# Changing a minibinder against a MoaD/ThiS family protein

The target is a MoaD/ThiS family protein from a Thermoprotei archaeon.

Target sequence: MKVNVYFYGVLKKFAGYSHIEVEVEENTSIKKLVRAVIKKINKADFAERFYDRNRDFVKPDIVVLINDKDINLLEGEKTIIKEGNKIVFIPSIHGG

Starting binder: SKQLESSVRRLFKQVAGSLATEANFQKFRAEVAKEWKKGKKKGKKDAATKEIIKQLIKKQYGISDEYDDILDALIEVGSRLVDEEAAAQ

Predicted complex (target, then binder):
């Protein structure tokens, strides 16, 4: 299935794109999507800003929206994404 | 809802950083509520009111235009919280 991923703020600069389309398996969690995004972008400076190795998820300062809802209003990093979902990553403007 | 307020608080921290004190958060909420209600009372379109709020925040916190997408997200959820709280009263 295909999902649309949008990068806000400085993440656009590190990714080199404002948005990408990512192909993932059916019943993929947002946690697994984060891993797929890192692999698709394949840039060390992006991964350094975006990914927290200890959490195996995004940096703590990055807000994640699925169809305009904060994942904290859903099932958190276990939230299952669906085809055509809009995924948005929003970093702190002050660094993280 | 408390979850919506929590989302507004998280996005406010994205914008204000170390200035995201409780006092500043409550000031932000009051300013959004003031401008949002004023715009509705004057019959302004929602987009025009959100733009006014965005320019006030940019001036107050010195935010460059490259972060407009983050500000738009904050103002969207902030205005929704105002409407939600008004409906609950």
């Amino acid at each position: 299935m295909k999902v649309n991923v949008y990068f806000y703020g400085v993440l656009k600069k590190f990714a080199g794109y404002s948005h990408i389309e990512v192909e993932v398996e059916e019943n993929t969690s947002i946690k697994k999507l984060v891993r797929a995004v890192i692999k698709k972008i394949n840039k060390a400076d992006f991964a350094e800003r975006f990914y927290d190795r200890n959490r195996d998820f995004v940096k703590p300062d990055i807000v994640v929206l699925i169809n305009d809802k904060d994942i904290n209003l859903l099932e958190g990093e276990k939230t299952i994404i669906k085809e055509g979902n809009k995924i948005v990553f929003i970093p702190s403007i002050h660094g993280g | 809802s408390k979850q919506l307020e929590s989302s507004v608080r998280r996005l406010f921290k994205q914008v204000a950083g170390s200035l995201a004190t409780e006092a500043n958060f409550q000031k932000f909420r009051a300013e959004v509520a003031k401008e949002w209600k004023k715009g509705k009372k004057k019959g302004k379109k929602d987009a025009a009111t959100k733009e006014i709020i965005k320019q006030l925040i940019k001036k107050q916190y010195g935010i460059s235009d490259e972060y407009d997408d983050i500000l738009d997200a904050l103002i969207e959820v902030g205005s929704r919280l105002v409407d939600e709280e008004a409906a609950a009263q």

Every structure and outcome here is a computer prediction, untested by experiment.

## Phenylalanine in place of Leu11, histidine in place of Gln14

In the binder's first helix, Leu11 packs against the target's Ile90. Gln14 hydrogen-bonds to the backbone of target Asp61 and Ile90, touches Val63 and Ser92, and pairs backbone to backbone with Ile93. How does a candidate with rings at both positions fare?

It shows a predicted loss, and the starting design stays. No reliable binding arrangement emerges. Either ring might crowd the site, and histidine may lack glutamine's reach.

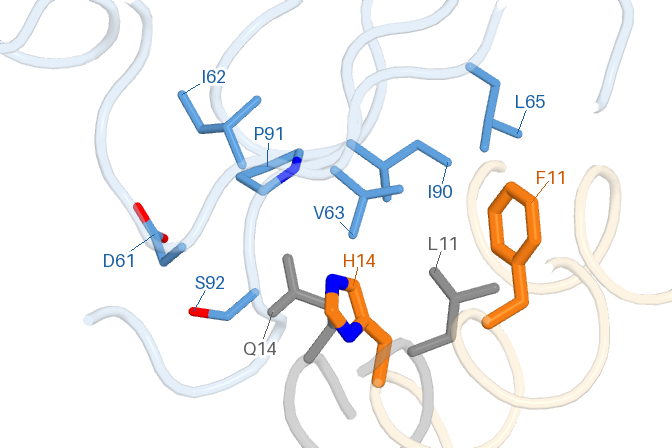
Phenylalanine in place of Leu11 and histidine in place of Gln14 near target Asp61, Val63 and Ile90, with old side chains gray, new ones orange and target residues blue. Throughout, dashed lines are the polar contacts of just the one model drawn; the description keeps to bonds found in a majority of the models.

## Lysine in place of Gln14, serine in place of Ala20

Binder Ala20 lies in a loop with no lasting target contact. What happens when it turns polar and the hydrogen-bonding Gln14 becomes positively charged?

The pair is predicted to destabilize the complex and is dropped. The binder's placement becomes uncertain. Lysine can donate hydrogen bonds but, unlike glutamine's amide, cannot accept them, which may contribute.

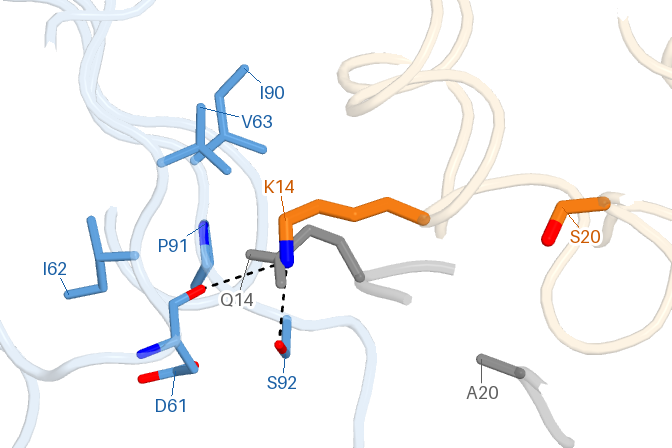
Lysine in place of Gln14 and serine in place of Ala20, with target Asp61, Val63 and Ile90.

## Aspartate in place of Gln3, leucine in place of Gln14, valine in place of Ala16

Along the binder's first helix, Gln3 rests on target Leu73, Gln14 bonds to target backbone, and Ala16 grazes target His94. What comes of changing them together?

A predicted loss follows, with no dependable pose, so nothing is kept. Leucine's side chain cannot form hydrogen bonds, though the other changes could also be responsible.

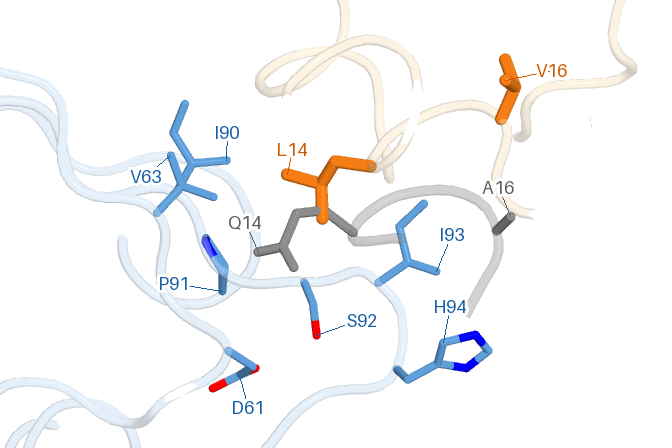
Leucine in place of Gln14 and valine in place of Ala16, with target Asp61, Ile90 and His94.

## Proline in place of Gly17, lysine in place of Tyr67, glutamate in place of Asp69

In the binder's loops, Gly17 brushes target His94, and Tyr67 covers target Gly9, Val10 and Ile93. Asp69, in its fourth helix, packs on target Tyr8, hydrogen-bonds to Gly9's backbone and forms a salt bridge with Lys12. How do these changes play out?

They are predicted to destabilize the complex and are discarded. The binder has no clear placement. Proline restricts the backbone, lysine removes an aromatic surface and glutamate moves the charge outward, and any of these could matter.

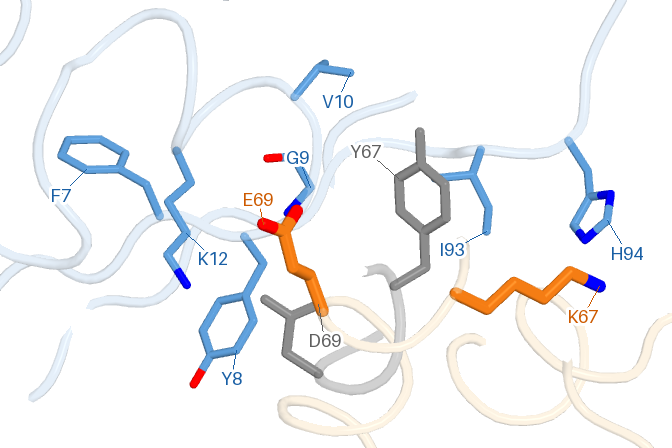
Glutamate in place of Asp69 and lysine in place of Tyr67, with target Tyr8, Gly9, Val10 and Lys12.

## Serine in place of Asp69

What does a small, neutral side chain do where binder Asp69 meets the target's Tyr8, Gly9 and Lys12?

Alone, it brings a predicted loss, so aspartate stays. No trustworthy pose results. Serine lacks the charge to pair with Lys12 and may be too short for the backbone bond, suggesting that both charge and reach matter.

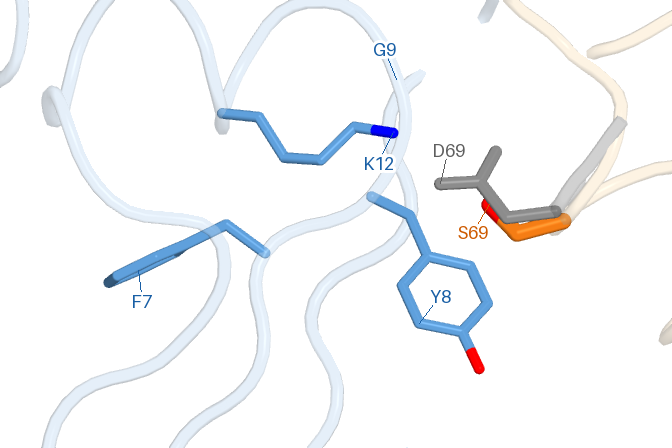
Serine in place of Asp69, laid onto the earlier design's pose, with target Tyr8, Gly9 and Lys12.

## Tyrosine in place of Arg10, asparagine in place of Ala16

Binder Arg10, in the first helix, lies against target Val63 and forms a salt bridge with Asp70, while Ala16 only skims target His94. What is the effect of replacing both?

This candidate is a predicted loss and is set aside. Its placement is unresolved. Tyrosine's broad ring may fit poorly beside Val63, or asparagine may unsettle the helix.

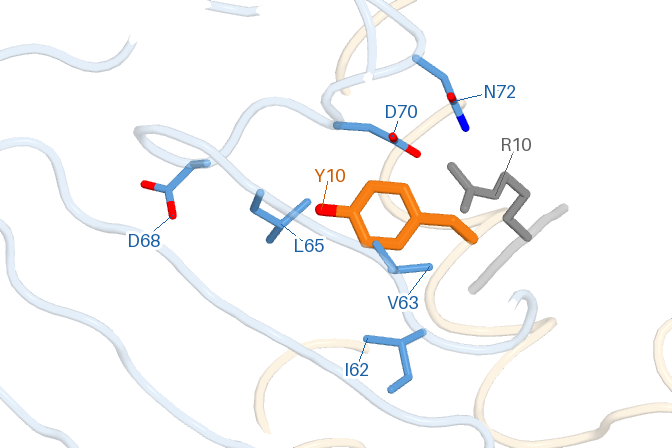
Tyrosine in place of Arg10, with target Val63, Leu65 and Asp70.

## Glutamate in place of Gln3

Binder Gln3 leans on the target's Leu73. Does a negative charge of similar shape make a difference?

Predicted stability is about unchanged, and the starting design remains the best design so far. Glu3 touches target Lys69 as well as Leu73, and binder Ser6 gains a hydrogen bond to target Asp70. Exposure to water may limit what these additions are worth.

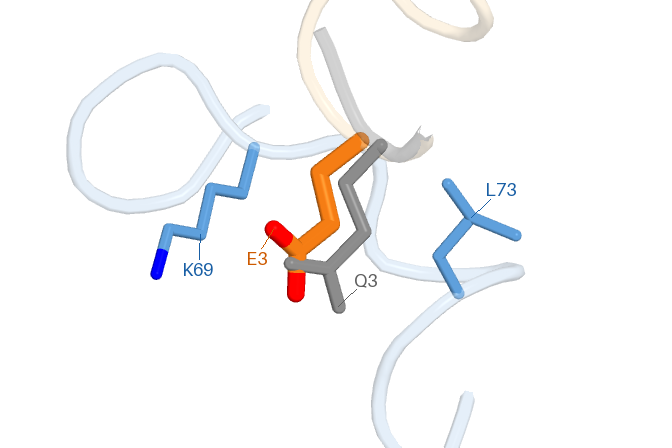
Glutamate in place of Gln3, with the old binder laid onto the new pose, beside target Lys69 and Leu73.

## Asparagine in place of Gln3

What if the binder's amide against target Leu73 is shortened by one carbon?

The result is a predicted gain, making this the best design so far. Asn3 still touches Leu73, and binder Val15 now packs against target Ile93. The helix may settle a little differently, but the local contacts do not explain the gain.

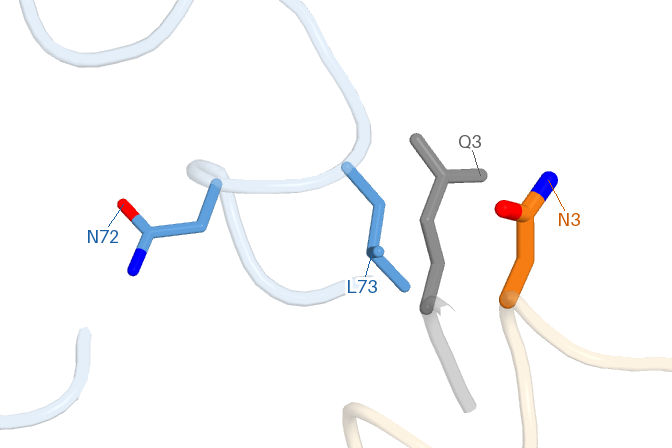
Asparagine in place of Gln3, with target Asn72 and Leu73.

## Tyrosine in place of Ile70

Ile70, in the binder's fourth helix, sits among the target's Tyr8, Gly9, Ile90, Pro91 and Ile93. How does a larger side chain do here?

It is predicted to destabilize the complex severely, and isoleucine stays. No credible pose remains. This largely nonpolar hollow probably suits a compact branched side chain better than a long ring tipped with a hydroxyl.

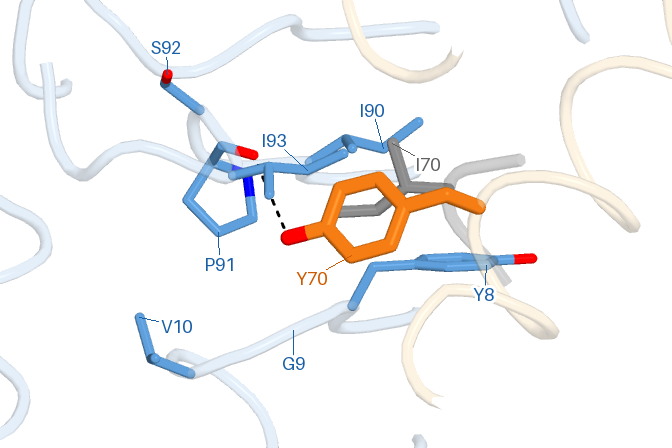
Tyrosine in place of Ile70, with target Tyr8, Gly9, Ile90 and Ile93.

## Arginine in place of Lys2, leucine in place of Ser7

Early in the binder's first helix, Lys2 has no steady partner, and Ser7 only grazes target Asp70 and Leu73. What do these changes bring?

Together they give a large predicted gain, and both are carried forward. Leu7 packs against target Leu65, while Arg2 stays clear of the target. Binder Val15 loses its packing on target Ile93, and binder Arg80 its salt bridge to target Asp68. Burying nonpolar surface at Leu65 is a plausible reason for the gain, though neither change is tested alone.

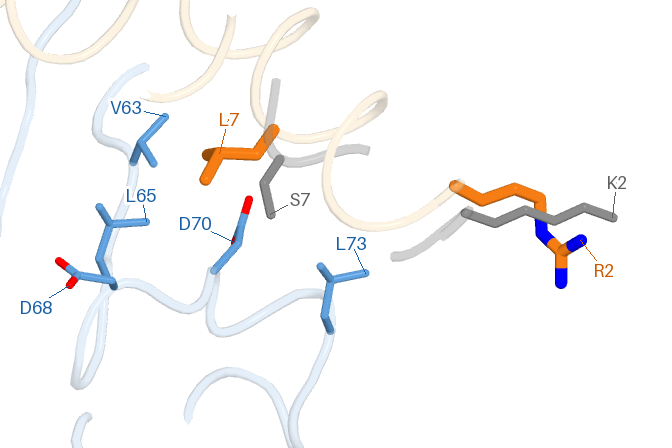
Leucine in place of Ser7 and arginine in place of Lys2, with target Leu65, Asp70 and Leu73.

## Isoleucine in place of Asn3, glutamine in place of Val15, tyrosine in place of Ala16

Binder Asn3 touches target Leu73, Val15 hydrogen-bonds through its backbone to target His94, and Ala16 lies just within reach of His94. How do larger residues fare at all three?

The predicted loss is large, and none is kept. The binder cannot be placed with confidence. Extra bulk may crowd the target's loop around His94, but the changes cannot be separated.

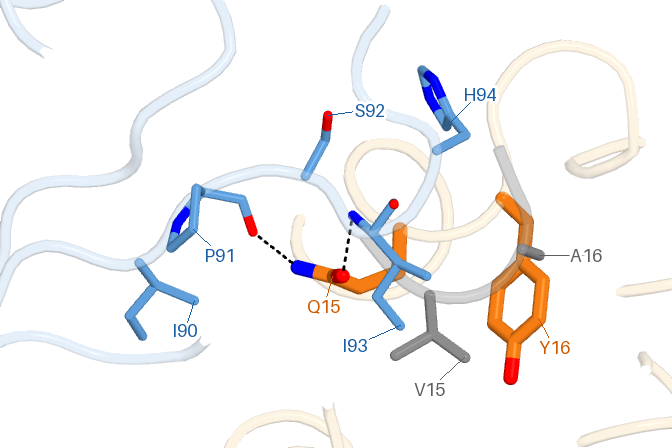
Glutamine in place of Val15 and tyrosine in place of Ala16, with target Ile93 and His94.

## Asparagine in place of Arg10, serine in place of Ile70

Binder Arg10 meets target Val63 and Asp70, while binder Ile70 fills the hollow by target Tyr8 and Ile90. What follows when both become small and polar?

The candidate is predicted to destabilize the complex greatly and is dropped. It has no reliable pose. Both changes remove nonpolar surface, which could leave Val63 and the hollow poorly covered.

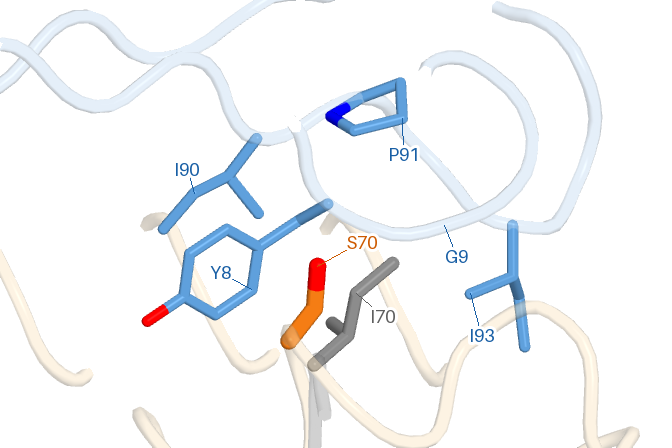
Serine in place of Ile70, laid onto the earlier design's pose, with target Tyr8, Ile90 and Ile93.

## Lysine in place of Gln14, phenylalanine in place of Tyr61

Binder Gln14 now bonds to the backbone of target Pro91 as well as Asp61 and Ile90. Tyr61, in the binder's third helix, makes no regular target contact. How does this pairing do?

A large predicted loss rules it out, and the placement is uncertain. Both candidates with Lys14 lose ground, which casts suspicion on removing the amide, although neither isolates that change.

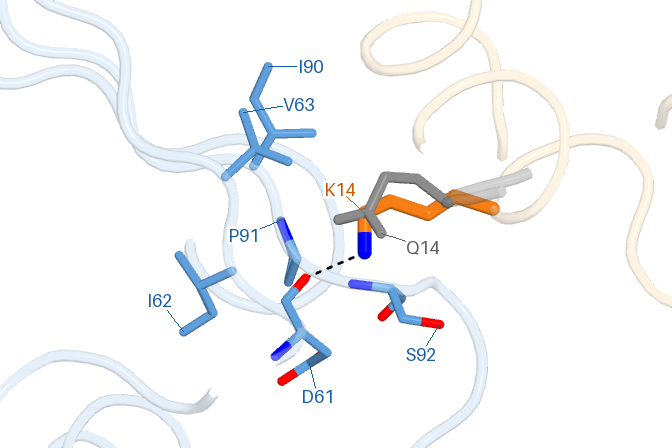
Lysine in place of Gln14, with target Asp61, Ile90 and Pro91.

## Alanine in place of Ser6, isoleucine in place of Arg10, leucine in place of Ala73

Binder Ser6 brushes target Leu73, and Arg10 has its Val63 contact and Asp70 salt bridge on the target. Ala73, in the binder's fourth helix, hardly reaches target Tyr8 and Ile90. What happens when all three become more hydrophobic?

They are predicted to stabilize the complex, and this becomes the best design so far. Ala6 still only brushes the target, Ile10 packs on Val63 and Asp70 without a salt bridge, and the binder's new Leu73 meets target Tyr8.

Binder Leu7, Gln14 and Glu66 add packing on target Asp68, Ile90 and Val10, respectively. Binder Asn3 leaves target Leu73, and binder Leu11 leaves Val63 and Ile90. Better nonpolar fit may outweigh the lost charge pair, but no single change can claim the gain.

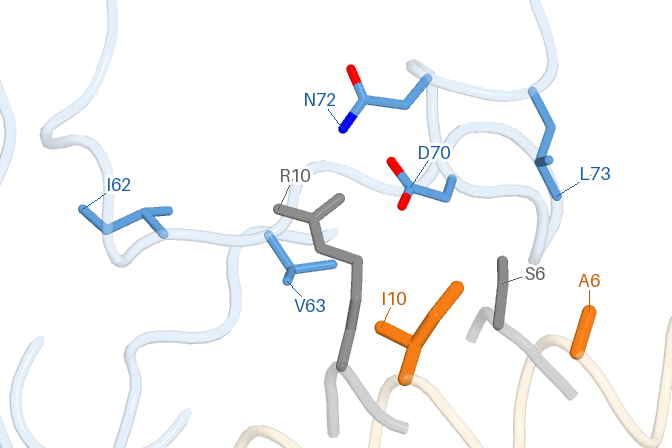
Isoleucine in place of Arg10 and alanine in place of Ser6, with target Val63, Asp70 and Leu73.

## Phenylalanine in place of Gln14

Binder Gln14 bonds to the backbone of target Asp61 and Ile90 and packs on Val63, Ile90 and Ser92. What does an aromatic ring do on its own?

It causes a large predicted loss, so glutamine stays. Phe14 packs on target Ile90, Ser92 and Ile93 and keeps the backbone pairing with Ile93, but the side-chain hydrogen bonds vanish and the binder shifts. Binder Ala6 meets target Leu73 and binder Lys13 reaches target Pro60 and Asp61, while binder Leu7 and Glu66 lose their packing. The amide probably holds the helix in position.

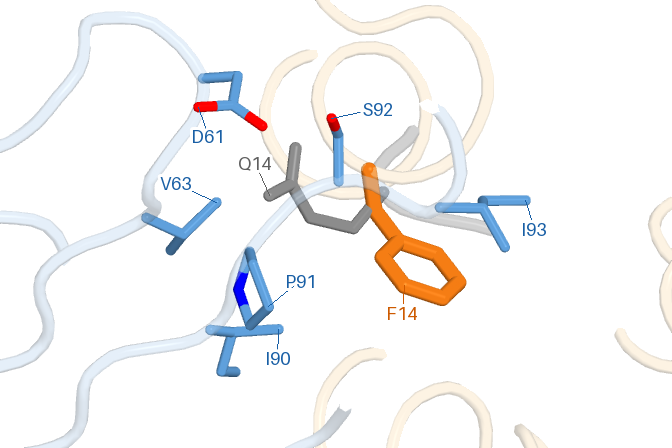
Phenylalanine in place of Gln14, with target Asp61, Ile90, Ser92 and Ile93.

## Phenylalanine in place of Gln14, alanine in place of Leu56

Leu56, in the binder's third helix, has no steady target contact. What if it shrinks while a ring replaces the hydrogen-bonding Gln14?

Here too the predicted loss is large, and neither change is kept. Ala56 remains out of contact. Phe14 touches target Val63, Ile90, Pro91 and Ser92 without hydrogen bonds. Binder Asn3 and Arg80 pick up target Lys69 and Asp68, but the binder's loop loses packing at Ile63, Glu66 and Tyr67. Again, ring packing seems a poor substitute for the amide.

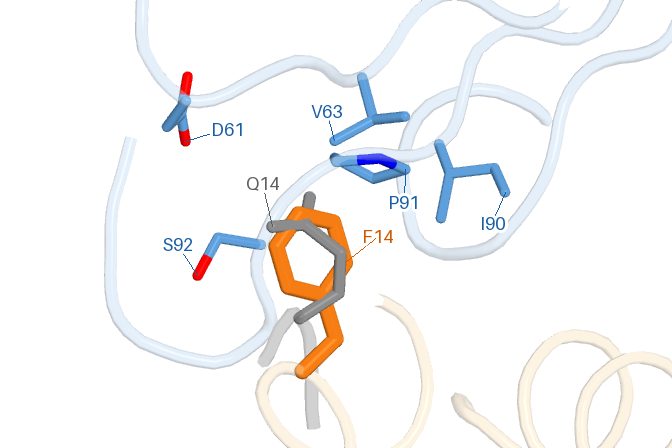
Phenylalanine in place of Gln14, with target Val63, Ile90, Pro91 and Ser92.

## Isoleucine in place of Val77

Val77, in the binder's fourth helix, makes no lasting contact with the target. Does an extra carbon matter?

Predicted stability stays about level, and the change is not adopted. Ile77 is also out of contact, which probably explains the result, although binder Gln14 regains a hydrogen bond to target Pro91's backbone.

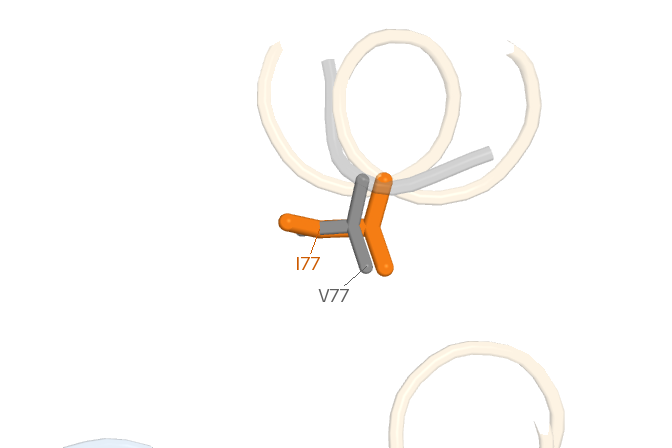
Isoleucine in place of Val77, with no target residue close enough to be drawn.

## What the predictions favor against this target

The best design overall carries the new residues Arg2, Asn3, Ala6, Leu7, Ile10 and Leu73. It has a confidently modelled interface and a large predicted gain over the start.

Final binder: SRNLEALVRILFKQVAGSLATEANFQKFRAEVAKEWKKGKKKGKKDAATKEIIKQLIKKQYGISDEYDDILDLLIEVGSRLVDEEAAAQ

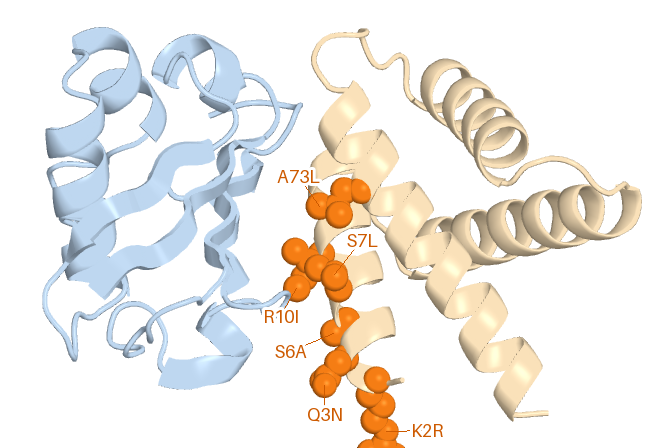
The whole final complex, with the target pale blue, the binder pale orange and side chains that differ from the start as orange spheres.

The predictions favor polar side chains that meet the target's backbone. Keep glutamine at binder position 14 for target Asp61 and Ile90, and aspartate at binder position 69 for target Gly9 and Lys12. Binder Gln14 and Val15 also bond through their own backbone to target Ile93 and His94.

Around these, the predictions favor medium-sized aliphatic side chains: binder Ile70 in the hollow by target Tyr8 and Ile90, Leu7 on target Leu65, Ile10 on target Val63, and Leu73 on target Tyr8. The last three arrive with other changes, so their individual worth is less certain. Binder Ile63, Glu66 and Tyr67 complete the cover of target Gly9, Val10 and Ile93, and asparagine is preferred at binder position 3, for unclear reasons.

On the binder, the clearest things to avoid are phenylalanine at 14, serine at 69 and tyrosine at 70, each a predicted loss on its own. Every other replacement of Gln14, and every enlargement of Ala16, also comes with a predicted loss, though only in combination with other changes.